Mutating a minibinder against endonuclease YncB

The target was endonuclease YncB, a member of the thermonuclease family from Gammaproteobacteria.

Target sequence (possibly a single domain of the protein): MSIYDGDTMTVFCDGREEKIRLYCIDAPEMGQQLWGRRSRDHLRRITPSQVEVRAIERDRYGRLVGEVLAGGRSLNLAMVAAGETAVYDRYCDERRYSVAERRARQLGQGVWGQPGLQQRPWEWR

Starting minibinder: MEELIKKIKSRLKRYEPWVLNGDVTFEQVDNDLENLVIDNSPDPEGIKVEKKLFKEFKEYIKSQ

Folding the sequences together gives this model.
């Protein structure tokens, strides 16, 4: 298992590697100063050695777009709740994610602690 | 397609010193470029362009 940023991981599943793009969320990229490293480190911290993946679709690169679960809890949602990723509205309309983001914003957590494009990585791209 | 190529080349130039000094890995650059292409290019040829430019970038770095 390898975690390179806050919204992507590579897992070993059924004898082969799968690259997972975490559904509904968008992390600061590694080129966005320290924000990308902070987000990556948080995902590494909360991710156990074994996870479940709820697959949604494959994207044009063949990445498995999905929700990653640890003990039945969504890691995607946990990243939003910690303020280490934003909800990506272009690809997400689920209320549980927008509620978690609103709370993280109100508490000034993670990327919400100061203004900047770390809050909207798709605009930085 | 010219705008996508320009974006990718600009992004790779930004990453170059960080890759050379070991702060960023090829995998992290690849992940950023994939998101950039998905967000900025609906054309399936954009993936081929990105893969070609990324391969050239890796060869350039290894030659340094």

All structures and changes in binding described here were predicted by computation, and none was confirmed by measurement.

Round 1. D32G probably impaired binding, going by the prediction. In the parent, here the starting design, Asp32 in helix 2 lay against the target's Glu29, putting like charges close together. Glycine removed that repulsion, yet the variant could not be placed on the target with confidence. Losing the side chain's packing, or the tendency of glycine to loosen a helix, may have outweighed any relief. The parent was kept.

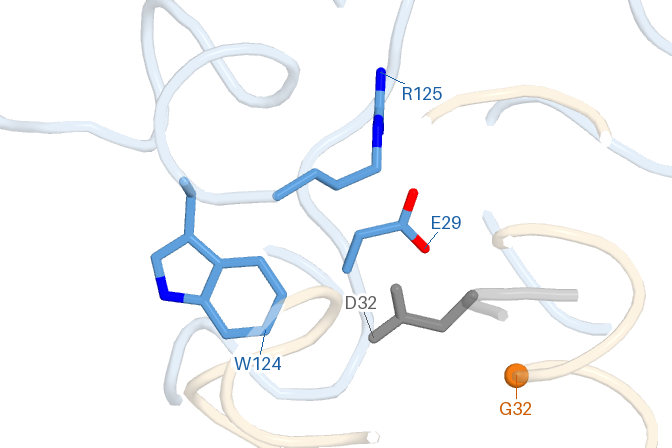
D32G laid onto the parent's pose near the target's Glu29, Trp124 and Arg125, with the old side chain in gray, the new one in orange and target residues in blue. Throughout, dashed lines are the polar contacts of just the one model drawn; a bond that most other predictions lack is treated as absent in the text.

Round 2. Once E34D was introduced, the binder was predicted to hold the target more loosely. Glu34, in helix 2, had formed salt bridges with the target's Lys19 and Arg63 and rested against its Tyr61 and Arg63. No reliable pose emerged with aspartate. Since it kept the charge but was shorter by a methylene, the position seemed to need reach as well as a carboxylate. The mutation was dropped.

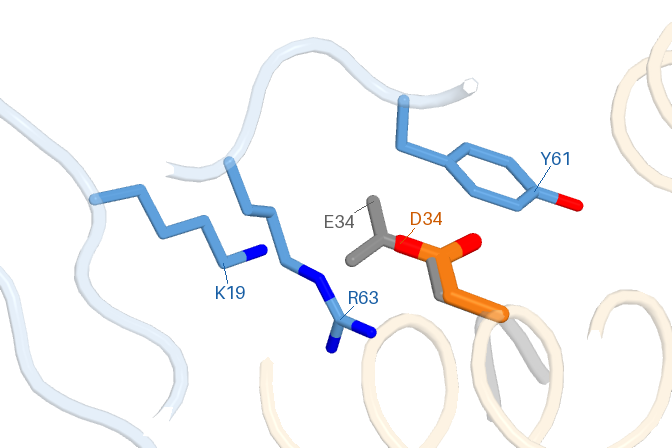
E34D with the target's Lys19, Tyr61 and Arg63.

Round 3. Per the calculation, D23A/V24Q appeared to compromise binding. Both positions lay in the loop leading into helix 2. The backbone of Asp23 had hydrogen-bonded to the target's Arg37, while Val24 had no consistent contact. The variant's placement was uncertain. Alanine could in principle make the same backbone bond, so the contacts did not explain the result, and neither mutation could be singled out. The parent stayed.

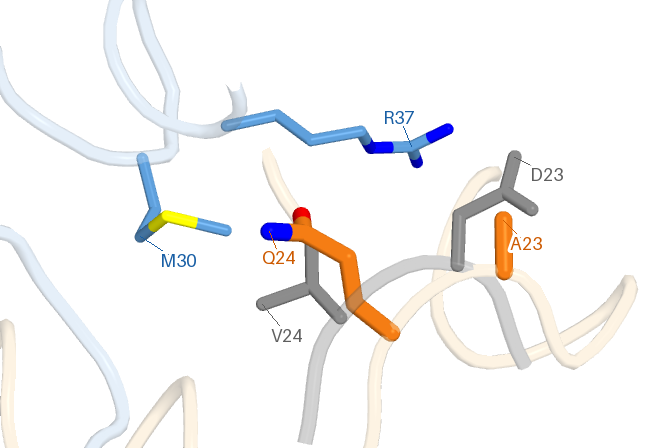
D23A/V24Q with the target's Met30 and Arg37.

Round 4. L36I/D39Y probably weakened binding in the model. In helix 2, Leu36 had only grazed the target's Arg125. Asp39 had done much more: although close to the like charge of the target's Asp26, it formed a salt bridge with Arg125, packed and hydrogen-bonded with Tyr88, and bonded to Arg90 through its backbone. The variant gave no dependable pose. Replacing this small acid with a bulky neutral ring was a plausible cause, though β-branched isoleucine could also have unsettled the helix. Neither mutation was kept.

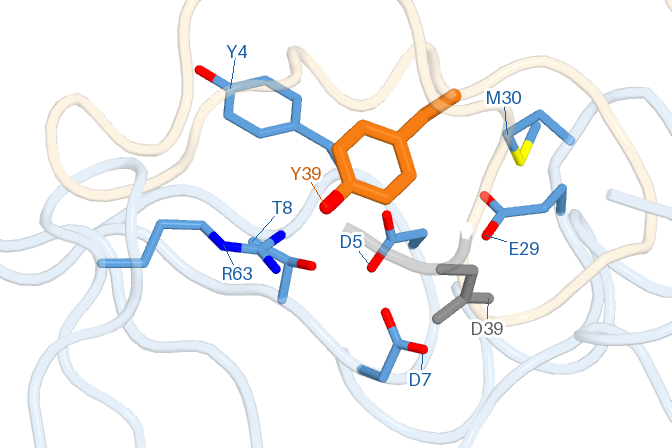
D39Y laid onto the parent's pose, with target residues including Asp5, Asp7, Glu29 and Arg63.

Round 5. With N35L in place, the binder was expected to bind more loosely. Asn35, in helix 2, had hydrogen-bonded to the target's Glu29 and Arg63 and lain against its Arg125. The leucine variant could not be positioned with any certainty. Leucine is close to asparagine in size but has no side-chain donor or acceptor, which suggested that these charged surroundings needed a polar partner. The parent was retained.

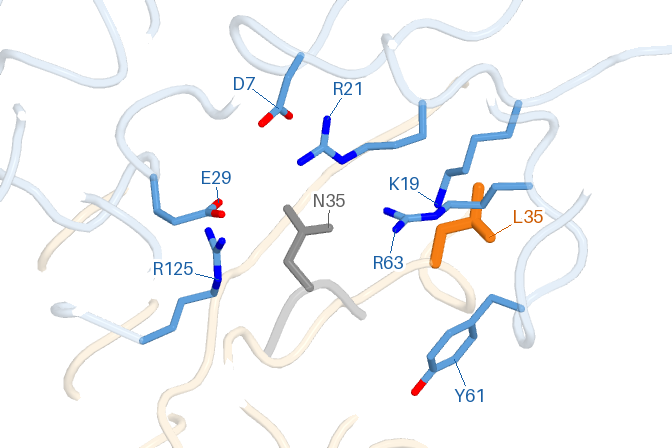
N35L laid onto the parent's pose, with target residues including Arg21, Glu29, Arg63 and Arg125.

Round 6. According to the prediction, N35D/I38L appeared to boost binding. In helix 2, Asp35 traded the asparagine's hydrogen bonds for salt bridges with the target's Arg21 and Arg63 and still lay against Arg125, though it also brought negative charge near the target's Asp7, Asp26 and Glu29. Ile38 had packed against the target's Asp59 and Tyr61, with a backbone hydrogen bond to Arg60; Leu38 lacked that bond but packed against Arg60 as well. The backbone bond from the binder's Asp23 to the target's Arg37 disappeared. Pairing with the arginines may have outweighed the repulsion, or leucine may have fitted better; the effects could not be separated. This variant became the parent.

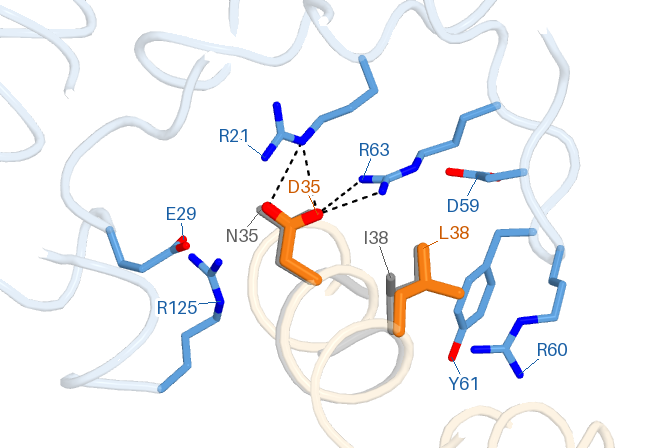
N35D/I38L with target residues including Arg21, Asp59, Arg60, Tyr61 and Arg63.

Round 7. E27L/L38A probably impaired binding severely, as modelled. Glu27, early in helix 2, had rested on the target's Tyr4, and Leu38 had covered the target's Asp59, Arg60 and Tyr61. No trustworthy pose was found for the variant. Alanine was likely too small to fill the space that isoleucine and leucine had occupied, but leucine at position 27, near the target's polar and charged groups, may have shared the blame. Both mutations were discarded.

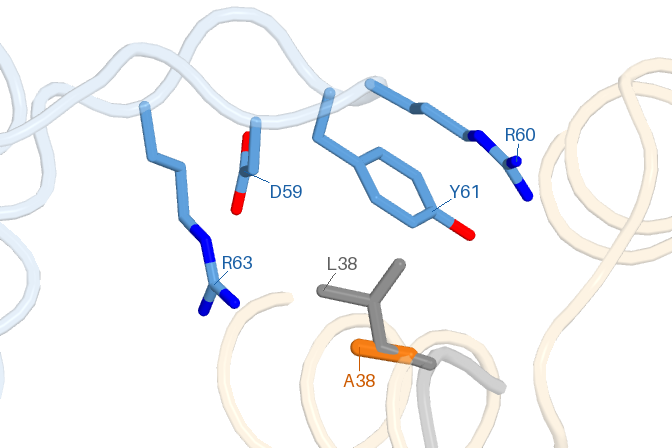
L38A with the target's Asp59, Arg60, Tyr61 and Arg63.

Round 8. Once E34V was made, the binder was predicted to bind far more loosely. Valine could not reproduce the salt bridges from Glu34 to the target's Lys19 and Arg63, and the complex had no well-defined pose. Short, uncharged and poorly suited to a helix, it lacked even the carboxylate that aspartate had offered in round 2. Together the results pointed to a need for a long acidic side chain. The parent was unchanged.

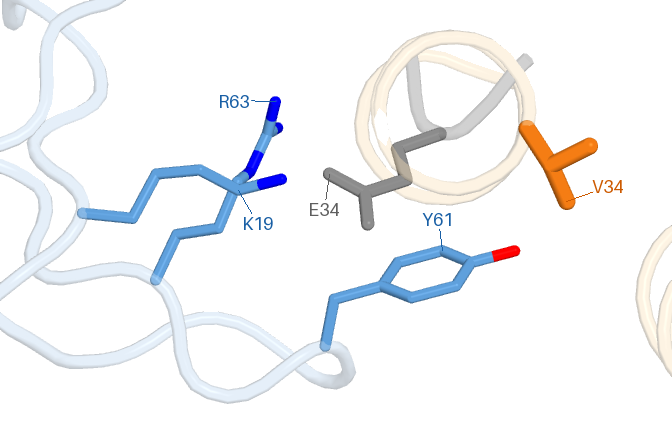
E34V laid onto the parent's pose, with the target's Lys19, Tyr61 and Arg63.

Round 9. Per the model, W18L appeared to strengthen binding. Trp18, in helix 1, had lain against the target's Gly31, whereas Leu18 lay against its Gln33. The binder's Arg11 also stopped packing on the target's Trp124. The contacts offered no clear reason for the gain, although the smaller leucine may have let helix 1 settle more comfortably against this edge of the site. W18L was carried forward.

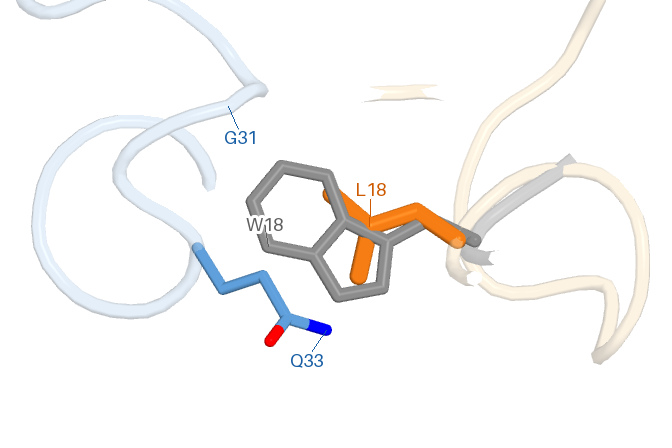
W18L with the target's Gly31 and Gln33.

Round 10. V37A/D39E probably reduced binding greatly, by the computed comparison. In helix 2, Ala37 still touched the target's Tyr61, as valine had. Glu39 kept the hydrogen bond to the target's Tyr88 and the salt bridge to Arg125. However, it lost the packing on Tyr88 and the salt bridge and backbone bond that Asp39 made with Arg90 in this parent, and it came near the target's acidic Asp26. The binder's Leu18 also left the target's Gln33. The longer acid seemed to fit poorly, though thinner packing from alanine may have contributed. The parent stood.

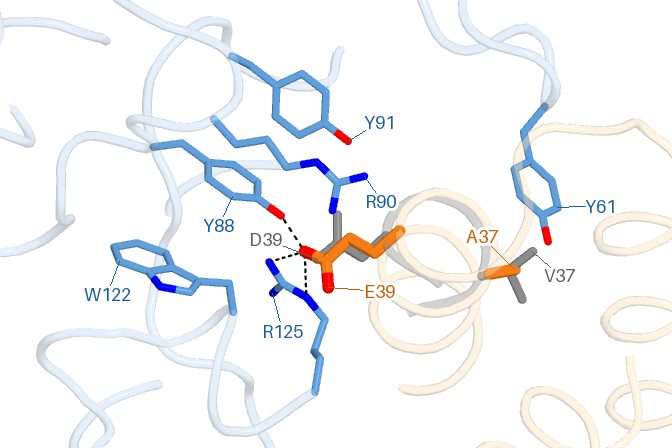
V37A/D39E with target residues including Tyr61, Tyr88, Arg90 and Arg125.

Round 11. With D39F/S41P installed, the binder was expected to hold the target much more weakly. Phe39 packed against the target's Asp26, Tyr88, Trp122 and Arg125 but made none of the aspartate's hydrogen bonds or salt bridges. In the loop after helix 2, Ser41 had bonded through its backbone to the target's Arg60; Pro41 made no stable contact, and the neighboring Pro42 lost its backbone bond to Arg60 too. The binder's Arg11 regained packing on the target's Trp124, and Asp35 gained a salt bridge to the target's Arg125. These gains apparently could not replace the polar contacts lost at position 39 and in the loop. The pair was rejected.

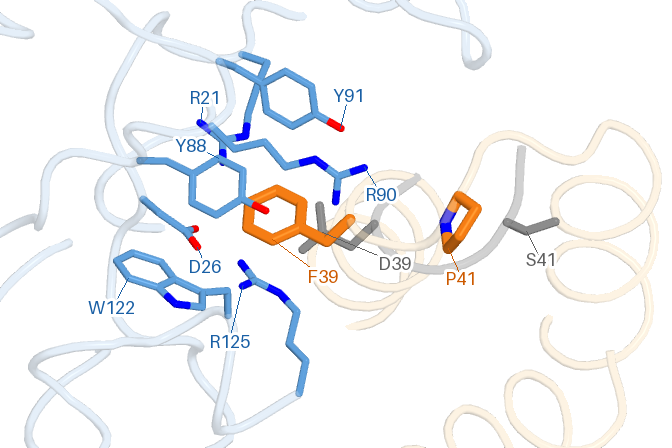
D39F/S41P with target residues including Asp26, Tyr88, Arg90, Trp122 and Arg125.

Round 12. In the calculation, R11M/P42D appeared to enhance binding. In helix 1, Arg11 had hydrogen-bonded to the backbone of the target's Trp124. Met11 instead packed against the target's Arg125, and the binder's Arg14 took over the bond to Trp124. In the loop, Asp42 lost the proline's backbone bond to the target's Arg60 and only brushed that residue. Elsewhere, Leu18 gained contact with the target's Gly31, Asp32 came near the like charge of the target's Asp5, and Asp39 lost its salt bridge to the target's Arg90. Removing a positive charge near Arg125 and adding a negative one near Arg60 may both have helped, but neither was tested alone. This variant became the parent.

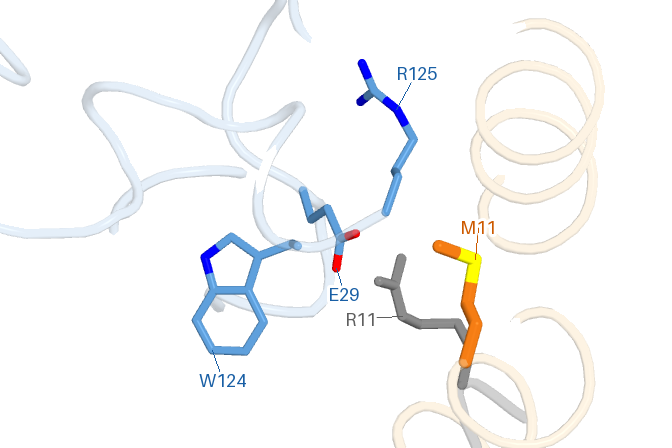
R11M with the target's Glu29, Trp124 and Arg125.

Round 13. D32Q probably improved binding, according to the model. Asp32 had sat close to the target's acidic Asp5 and Glu29. Gln32 kept the packing against Glu29 without the repulsion, and the binder's Tyr15 now packed on and hydrogen-bonded to Glu29 as well. Glycine had also removed the charge in round 1, on an earlier parent, so the position seemed to favor a neutral residue that still supplied a side chain and supported the helix. D32Q was carried forward.

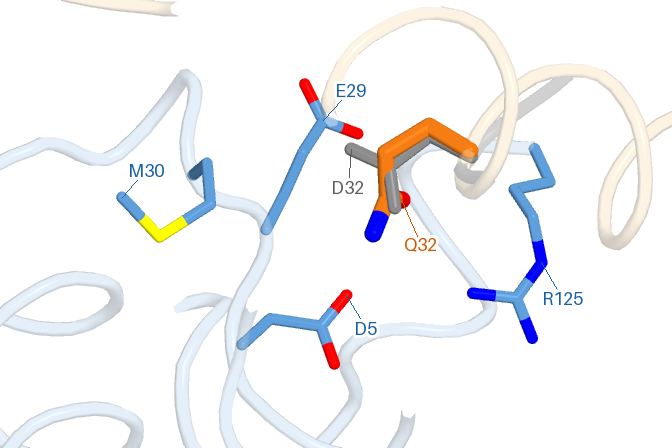
D32Q with the target's Asp5, Glu29, Met30 and Arg125.

Round 14. Once R14G/N31Q was introduced, the binder was predicted to bind less tightly. Arg14, in helix 1, had formed a salt bridge with the target's Glu29, packed on its Trp124 and bonded to the backbone of that tryptophan; Gly14 made no lasting contact. In helix 2, Asn31 had touched the target's Thr8 and hydrogen-bonded to Lys19. Gln31 packed against Tyr4, Thr8 and Lys19 and bonded to Arg63 instead. The binder's Lys7 lost its bond to the backbone of the target's Arg125, and Glu34 lost its salt bridge to the target's Lys19. Either the missing arginine or the longer amide's disturbance of Glu34 could have been responsible. The parent was kept.

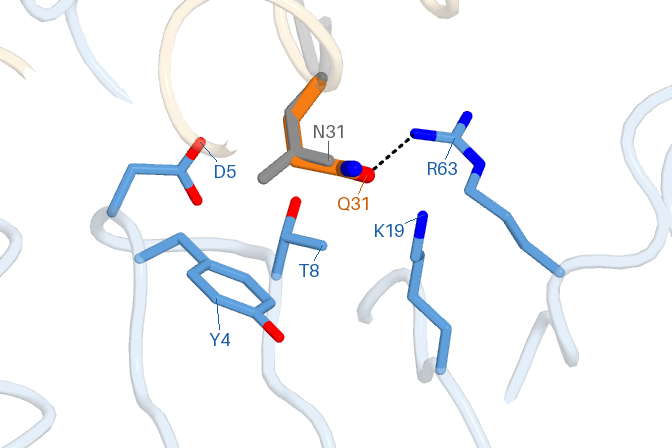
N31Q with target residues including Tyr4, Thr8, Lys19 and Arg63.

Round 15. Per the prediction, D43N appeared to be roughly neutral. In the loop before helix 3, aspartate and asparagine alike made only marginal contact with the target's Arg60. The charge at this peripheral position therefore seemed to matter little. The parent, with Asp43, was retained.

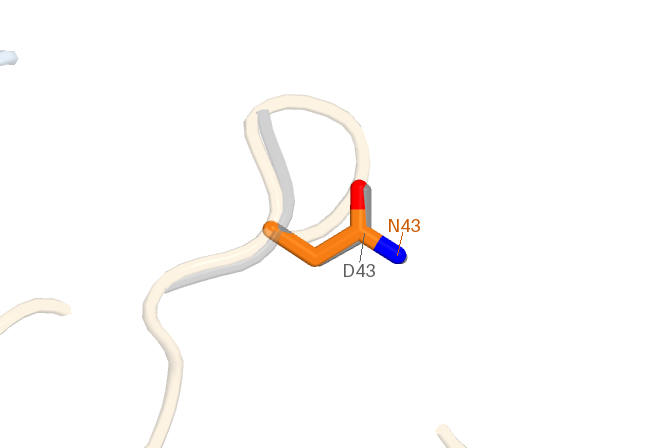
D43N, with no target residue close enough to be drawn.

Round 16. E34Y/I47S probably weakened the modelled binding. Tyr34 preserved the packing against the target's Tyr61 and Arg63 but gave up the salt bridges to Lys19 and Arg63. In helix 3, Ile47 had lain against the target's Arg60 and Tyr61; Ser47 touched only Tyr61, adding a hydrogen bond to it. Helix 1 contacts also shifted. Met11 and Arg14 gained contacts with the target's Arg125, and Tyr15 with its Trp124, while Lys7 lost its bond to Arg125, Arg14 its salt bridge to the target's Glu29, and Tyr15 its packing on Glu29. The result was consistent with a need for glutamate at position 34, though the smaller serine may also have been costly. Neither mutation was kept.

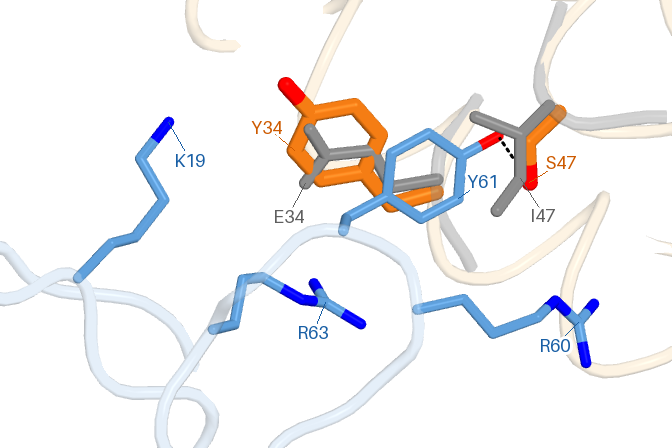
E34Y/I47S with the target's Lys19, Arg60, Tyr61 and Arg63.

Round 17. With D39K in place, the binder was expected to bind the target more loosely. In this parent, Asp39 hydrogen-bonded to the target's Tyr88 and Tyr91, bonded to Arg90 through its backbone and formed a salt bridge with Arg125. Lys39 merely packed against Tyr88 and Trp122. In helix 1, Met11 gained packing on the target's Arg125, but the same Lys7, Arg14 and Tyr15 contacts were lost as in round 16. This lone substitution at position 39 supported what the paired ones had suggested: a short acid suited this spot among the target's arginines and tyrosines. The parent stayed.

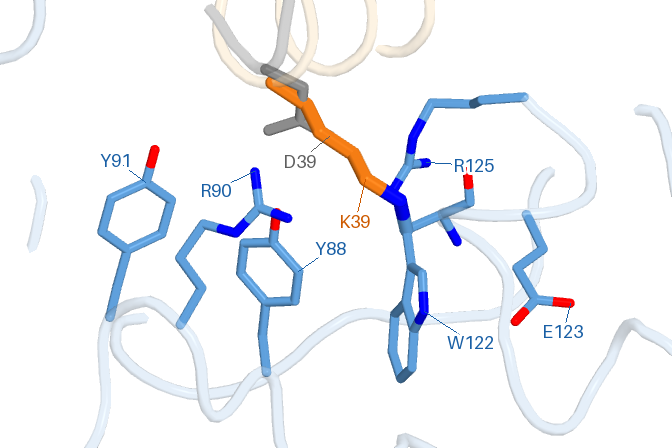
D39K with target residues including Tyr88, Arg90, Tyr91, Trp122 and Arg125.

The best design was the round 13 variant, carrying R11M/W18L/D32Q/N35D/I38L/P42D. It was predicted to bind far better than the starting design, and its interface was modelled with confidence. In that model, Asp42 formed a salt bridge with the target's Arg60, whereas Met11 had no steady contact.

Final minibinder: MEELIKKIKSMLKRYEPLVLNGDVTFEQVDNQLEDLVLDNSDDPEGIKVEKKLFKEFKEYIKSQ

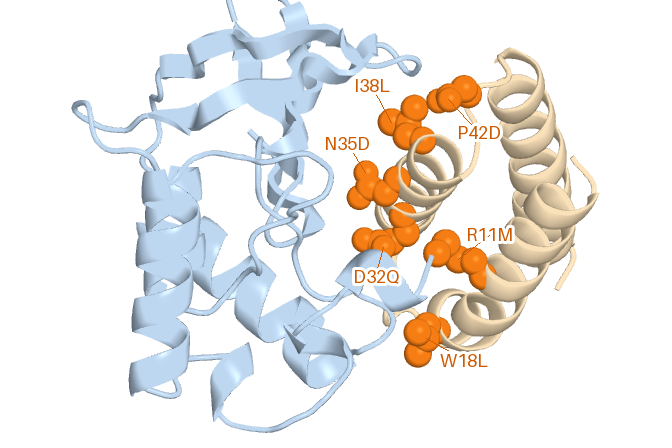
The whole final complex, with the target in pale blue, the binder in pale orange and the side chains that differ from the start as orange spheres.

The predictions favored an interface carried by helix 2, with acids of the right length facing the target's basic residues. Position 34 preferred glutamate, reaching the target's Lys19 and Arg63. Position 35 suited aspartate, pairing with Arg21 and Arg63, although it was introduced together with Leu38. Position 39 preferred aspartate, engaging Tyr88, Tyr91 and Arg125. Position 32, facing the target's acidic Asp5 and Glu29, did best with neutral glutamine.

Around this core, the favored design covered the target's Tyr61 with Val37, Leu38 and Ile47, the last two also packing on Arg60. In helix 1, leucine was preferred to tryptophan at position 18, while Arg14 and Tyr15 engaged the target's Glu29 and Arg14 also held its Trp124. The predictions argued against shortening or neutralizing Glu34, placing leucine at 35 or glycine at 32, and reversing the charge at 39. On the weaker evidence of paired mutations, they also disfavored a longer acid or an aromatic ring at 39, glycine at 14, proline at 41, and smaller side chains against the target's Tyr61.